Engineer: The target is a putative FUR family ferric uptake regulator from Sagittula: MQMKPHQQSPDPSNRAVSACLERAELFFEGKRKRLTPIRRRVLEILLAQGCAMTAYKILDQLKADGKAPHPPVAYRALDFLVEFGFVHKIEHLNAYVACTHPHAHHAPAFMICRLCDKVTETASPASTDMMQRLARETGFVVEETILEAVGICPDCCDDAGVAPST

The starting minibinder is: GLSLEDEVDELLDKVEEAFLMPKSKKSFIDGYEKISKKYNKFMKRAIKEYKENPGKFSKKLKKDIFMLIDEMEDFKKKYEAIKAAQ

Backbone model:
Amino acid sequence: MQMKPHQQSPDPSNRAVSACLERAELFFEGKRKRLTPIRRRVLEILLAQGCAMTAYKILDQLKADGKAPHPPVAYRALDFLVEFGFVHKIEHLNAYVACTHPHAHHAPAFMICRLCDKVTETASPASTDMMQRLARETGFVVEETILEAVGICPDCCDDAGVAPST
Amino acid sequence: GLSLEDEVDELLDKVEEAFLMPKSKKSFIDGYEKISKKYNKFMKRAIKEYKENPGKFSKKLKKDIFMLIDEMEDFKKKYEAIKAAQ
Repeated sequence: MQMKPHQQSPDPSNRAVSACLERAELFFEGKRKRLTPIRRRVLEILLAQGCAMTAYKILDQLKADGKAPHPPVAYRALDFLVEFGFVHKIEHLNAYVACTHPHAHHAPAFMICRLCDKVTETASPASTDMMQRLARETGFVVEETILEAVGICPDCCDDAGVAPST
Repeated sequence: GLSLEDEVDELLDKVEEAFLMPKSKKSFIDGYEKISKKYNKFMKRAIKEYKENPGKFSKKLKKDIFMLIDEMEDFKKKYEAIKAAQ
């Protein structure tokens, strides 16, 4: 299989972004729903940033590309990417972040840095178990669980002189 | 056989590709001419079904139809400007 020439960039983050995009393209291959060019570009923007972005910041990037979509177009693309598990909406920030492990069997937890807005995705099996227990006690059918925690990331702890336990 | 929801969703995808992400001036022109025919047919169907059963139209379906109308108006304006410059 022939390597694409533009994927030979020496930047490792470009290769990681390209790999994630290729997996997304393969996911939609043969399906009725498609990873349209604007959906692909929105996912690419989020993957490249590595932090949460508001819809308006995403619109600014699209305008810089020369595309200039109206806000509803961006929200439609984001809603699609969230629906299919490639993007998460971070409710605390009213912003979006690319999923690091799309379609992995895990309930995600998001660690949000209040200083730099970096979002770290991790698994939260314990919170899933707790929510199922609460659902049984209240008679709820839980359709989705979102865990968000706000704090200070390791990089910002180092920069601010805030020492975690060592 | 597509539902109105699926058909409007597919038309929005096509408009976004042809209007916002055209590969060339030719693909923009060809895209408009093809999509406008599908759009007119869809709108005839949507108006007929709305008159027959307005309550069948969800909030999301109405929102998507109005989005399609707005996007097609802008698409048409740019298409006409390009044709007028020839």

Where does it sit?

Analyst: Mainly its helices 1 and 3 meet a basic target surface that includes Lys33, Arg34, Arg39 and Arg76, beside nonpolar Pro37, Ile38, Pro69 and Val73. All structures and binding effects here are computed, with no experimental test.

Engineer: What is the net effect of Glu17Trp + Met67Phe in the binder?

Analyst: Glu17 pairs with target Arg34 and touches Pro37; Met67 rests on target Pro72, Val73 and Arg76. A large net loss is predicted. No reliable binding arrangement emerges, so contacts cannot explain it.

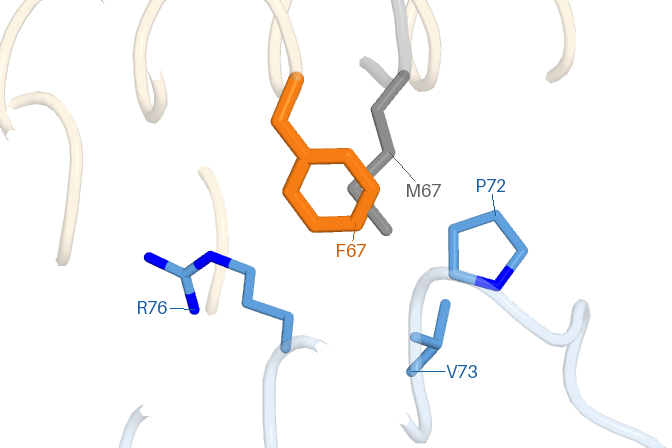
Met67Phe by target Pro72, Val73 and Arg76, with the old side chain gray, the new orange and target residues blue. Each close-up shows one of several predicted models, with close polar atoms joined by dashes; the text follows the consensus of the predictions, so the two can differ.

Engineer: Identify the impact of Asp13Asn + Leu20Tyr.

Analyst: Asp13 touches target Thr36 and pairs with Arg39 and Arg76; Leu20 touches target Pro69. Predicted binding increases, making this the template for further mutations. Asn13 hydrogen-bonds to both arginines, while Tyr20 covers target Ile38, Ala68, Pro69 and Val73. The broader packing may help, though neither mutation is isolated.

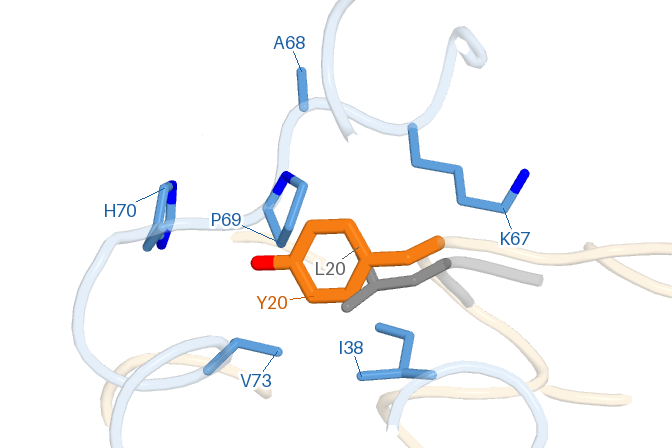
Leu20Tyr by target Ile38, Ala68, Pro69 and Val73.

Engineer: Could Ile35Ser + Leu61Met + Asp64Tyr boost binding?

Analyst: None of the old residues consistently contacts the target. Yes, a boost is predicted, and this becomes the template. Only Tyr64 reaches the target, lying against Arg76. Aromatic rings suit arginine's flat charged group, but the other mutations may contribute.

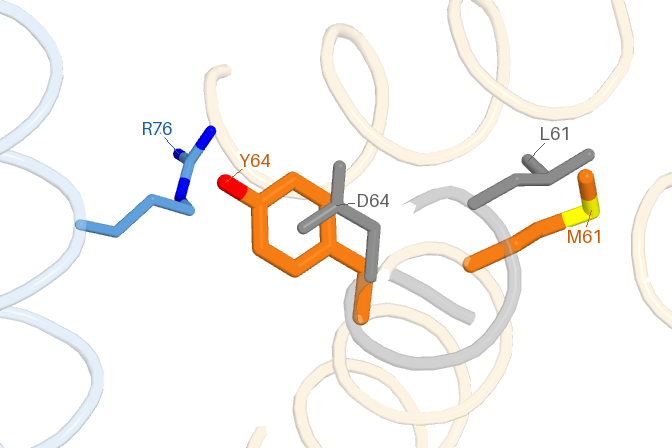
Asp64Tyr and Leu61Met with target Arg76.

Engineer: So if I introduce Asn13Tyr, does binding go down?

Analyst: Asn13 touches target Thr36 and hydrogen-bonds to Arg39 and Arg76. Yes, predicted binding drops sharply. The mutant has no dependable placement; perhaps the ring is too large for this polar spot.

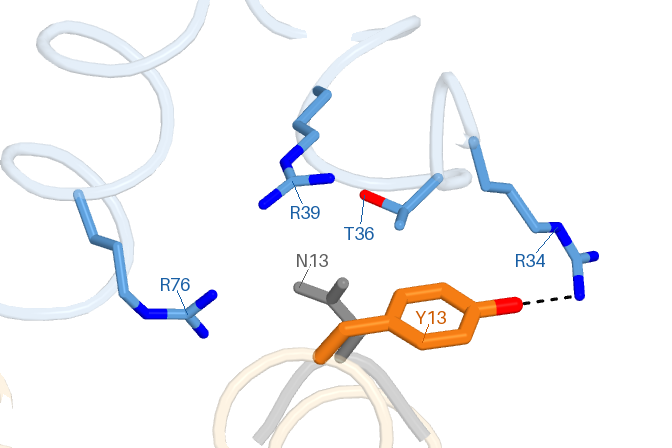
Asn13Tyr by target Thr36, Arg39 and Arg76.

Engineer: What is the net effect of Tyr64Arg?

Analyst: Tyr64 leans on target Arg76. A large net loss is predicted. Arg64 still touches that arginine, but the neighboring positive charges probably repel.

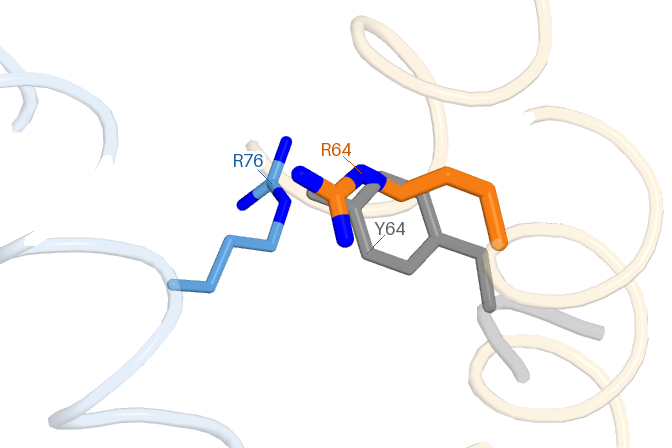
Tyr64Arg beside target Arg76.

Engineer: Identify the impact of Glu10Met + Glu16Lys + Glu71Ala.

Analyst: Glu10 pairs with target Arg34, Glu16 pairs with target Arg76 and touches Val73, and Glu71 hydrogen-bonds to target His70. Predicted binding decreases greatly, with no trustworthy complex. Removing three acids and adding a lysine plausibly suits this basic surface poorly.

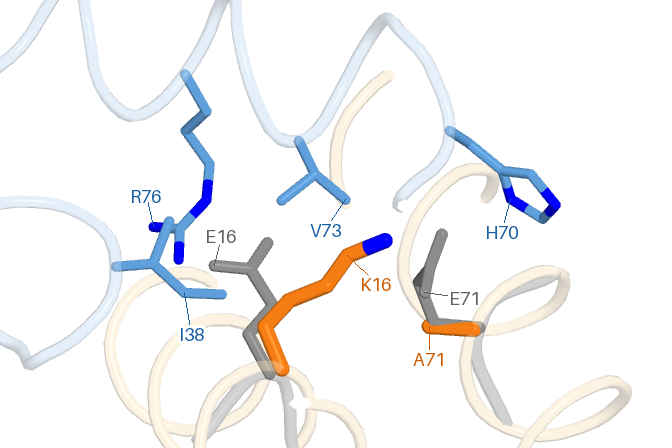
Glu16Lys and Glu71Ala, overlaid on the earlier design's pose, by target His70, Val73 and Arg76.

Engineer: Could Glu10Lys + Glu17Leu strengthen binding?

Analyst: Both glutamates form salt bridges with target Arg34, and Glu17 touches target Pro37. No, binding is expected to weaken greatly. Leu17 keeps the proline contact, while Lys10 has no lasting partner. Losing both bridges is a likely cause.

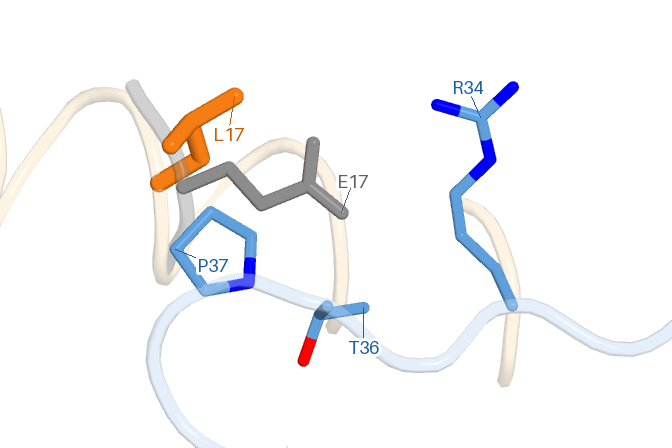
Glu17Leu by target Arg34, Thr36 and Pro37.

Engineer: If I introduce Glu17Gly, does binding go down?

Analyst: Glu17 contacts target Arg34 and Pro37. No, predicted binding holds about steady, and the template stays. Gly17 loses both contacts, and binder Glu10 loses its bridge too, so the contacts don't explain this tolerance.

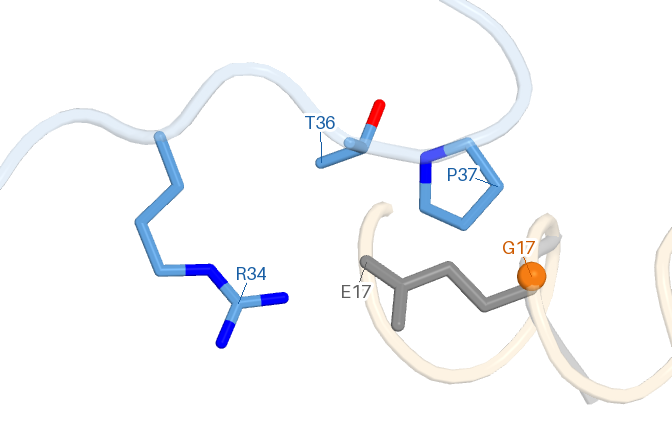
Glu17Gly by target Arg34, Thr36 and Pro37.

Engineer: What is the net effect of Glu10Ala + Tyr20Phe?

Analyst: Glu10 pairs with target Arg34, and Tyr20 lies against target Ile38 and Pro69. A net loss is predicted. Ala10 disengages, while Phe20 meets target Ala68, Pro69, His70 and Val73. Either the missing charge or the missing hydroxyl could be responsible.

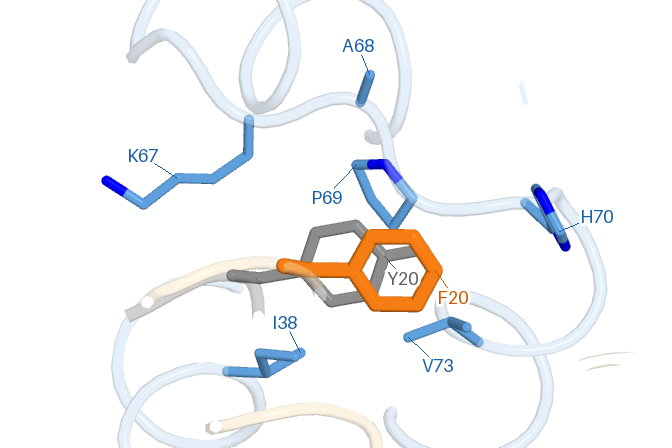
Tyr20Phe by target Ile38, Ala68, Pro69, His70 and Val73.

Engineer: Identify the impact of Tyr20Glu.

Analyst: The template's ring covers target Ile38 and Pro69. Modelled binding decreases greatly. Glu20 hydrogen-bonds to target His70, including its backbone, and touches Val73, which apparently cannot replace the aromatic packing.

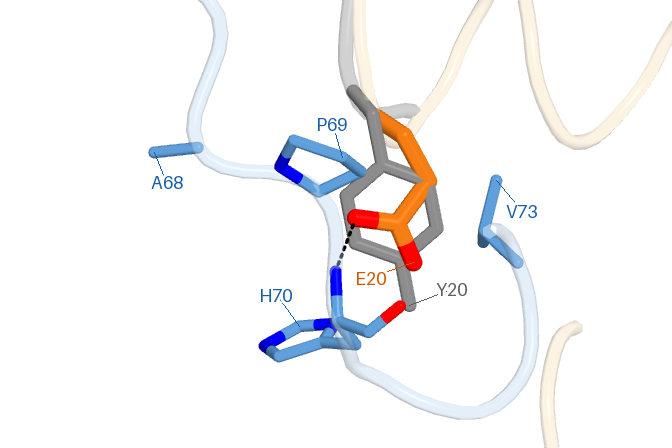
Tyr20Glu, with the old binder overlaid on the new pose, by target Pro69, His70 and Val73.

Engineer: Could Asp9Pro + Glu10Ala + Met67Phe boost binding?

Analyst: Asp9 bridges target Lys33 and Arg76, Glu10 pairs with target Arg34, and Met67 touches target Pro72 and Arg76. No, a steep reduction is predicted, without a credible docking. Proline may disturb helix 1, and two acids disappear, but the causes cannot be separated.

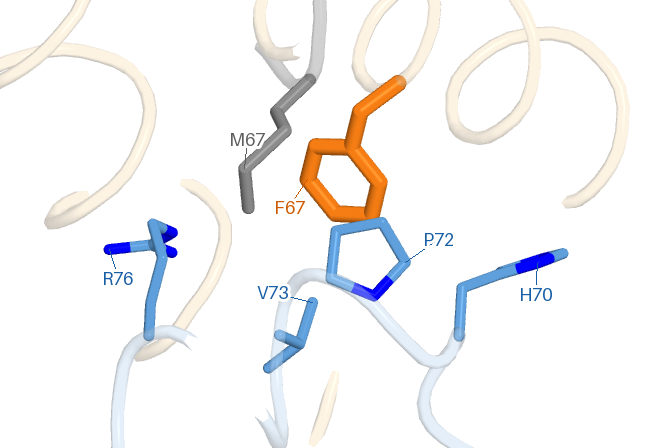
Met67Phe by target His70, Pro72, Val73 and Arg76.

Engineer: If I introduce Asp9His alone, does binding go down?

Analyst: Besides its two salt bridges, Asp9 has a backbone hydrogen bond with target Arg76. Yes, predicted binding drops sharply. His9 touches and hydrogen-bonds to that arginine but forms neither bridge, suggesting that the negative charge matters.

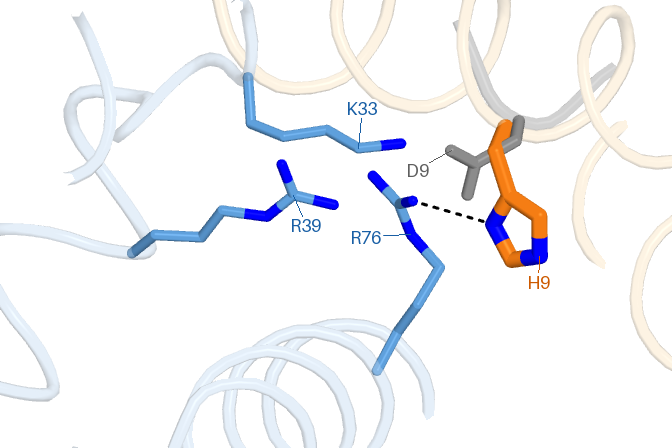
Asp9His by target Lys33, Arg39 and Arg76.

Engineer: What is the net effect of Tyr20Thr + Met67Tyr?

Analyst: Tyr20 meets target Ile38 and Pro69; Met67 meets target Pro72 and Arg76. A large net loss is predicted. Tyr67 keeps both partners, whereas Thr20 has no stable contact. That points toward the lost ring at 20, without clearing Tyr67.

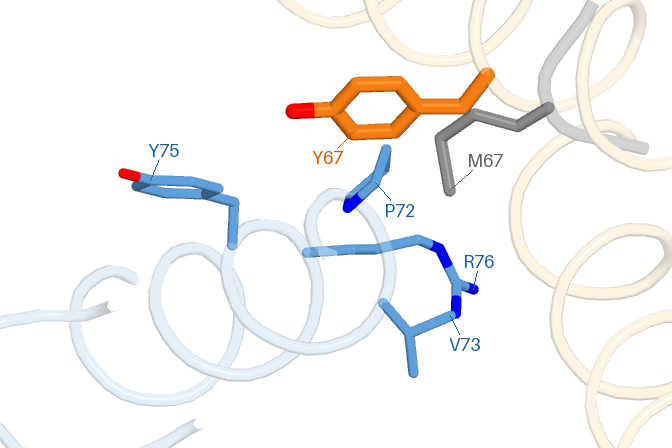
Met67Tyr by target Pro72, Val73, Tyr75 and Arg76.

Engineer: Identify the impact of Asp9Val + Glu71Tyr + Asp74Glu.

Analyst: Asp9 pairs with target Lys33 and Arg76, while Glu71 and Asp74 hydrogen-bond to target His70. Computed binding decreases greatly, and the mutant's placement is uncertain. Losing the charge at 9 may contribute, as with histidine.

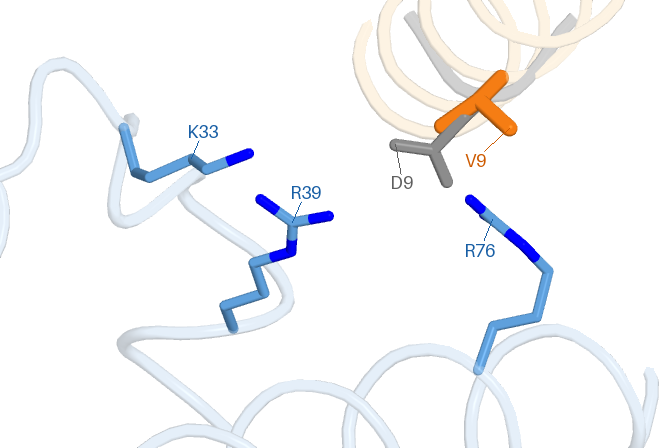
Asp9Val by target Lys33, Arg39 and Arg76.

Engineer: Could Met21Phe boost binding?

Analyst: Met21, in the loop after helix 1, touches target Pro37, Ile38 and Lys67. Yes, a boost is predicted, and this becomes the template. Phe21 keeps those partners and adds target Arg41, while binder Tyr20 gains a backbone hydrogen bond with target Lys67. The ring probably fills this patch more fully.

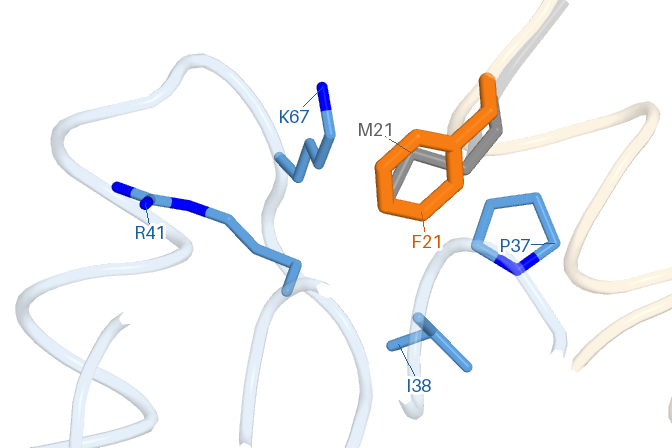
Met21Phe by target Pro37, Ile38, Arg41 and Lys67.

Engineer: So if I introduce Glu17Leu alone, does binding go down?

Analyst: Glu17 still pairs with target Arg34 and touches Pro37. Yes, predicted binding drops. Leu17 keeps only the proline, and binder Glu10 and Phe21 lose target Arg34 and Arg41, respectively. Since glycine is tolerated without the bridges, leucine's greasy bulk may be the problem.

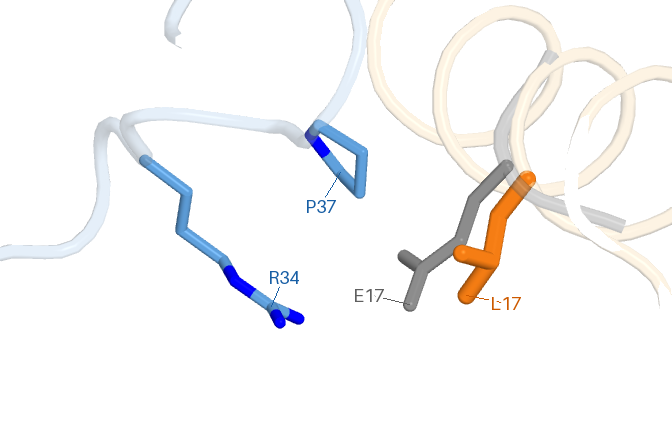
Glu17Leu by target Arg34 and Pro37.

Engineer: Which design comes out best overall?

Analyst: The one carrying Asp13Asn + Leu20Tyr + Met21Phe + Ile35Ser + Leu61Met + Asp64Tyr, with a confidently modelled interface and far better predicted binding than the start: GLSLEDEVDELLNKVEEAFYFPKSKKSFIDGYEKSSKKYNKFMKRAIKEYKENPGKFSKKMKKYIFMLIDEMEDFKKKYEAIKAAQ

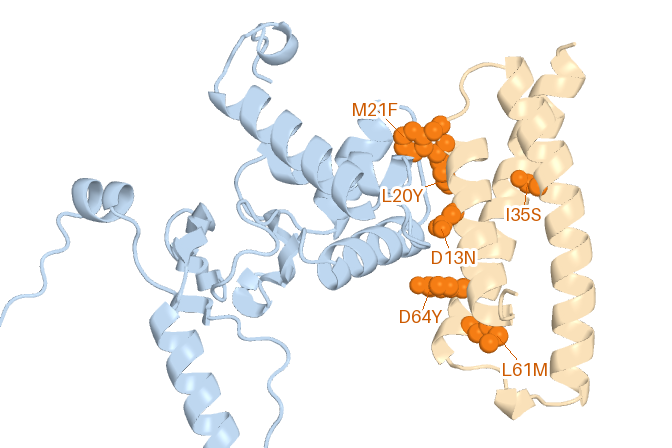
The final complex, target pale blue and binder pale orange, with side chains that differ from the start as orange spheres.

Engineer: What does this target want from a binder?

Analyst: The predictions favor an acidic helix 1 facing the target's Lys33, Arg34 and Arg76. The case is clearest for binder Asp9; Glu10 and Glu16 change only alongside other residues, and position 17 accepts glutamate or glycine. Around target Arg76, they favor compact, polar Asn13, aromatic Tyr64 and, less certainly, flexible Met67. They also favor the rings of Tyr20 and Phe21 over target Pro69, Pro37 and Ile38. They disfavor stripping the acid from 9, a large ring at 13, leucine at 17, small or charged side chains at 20, and positive charge at 64.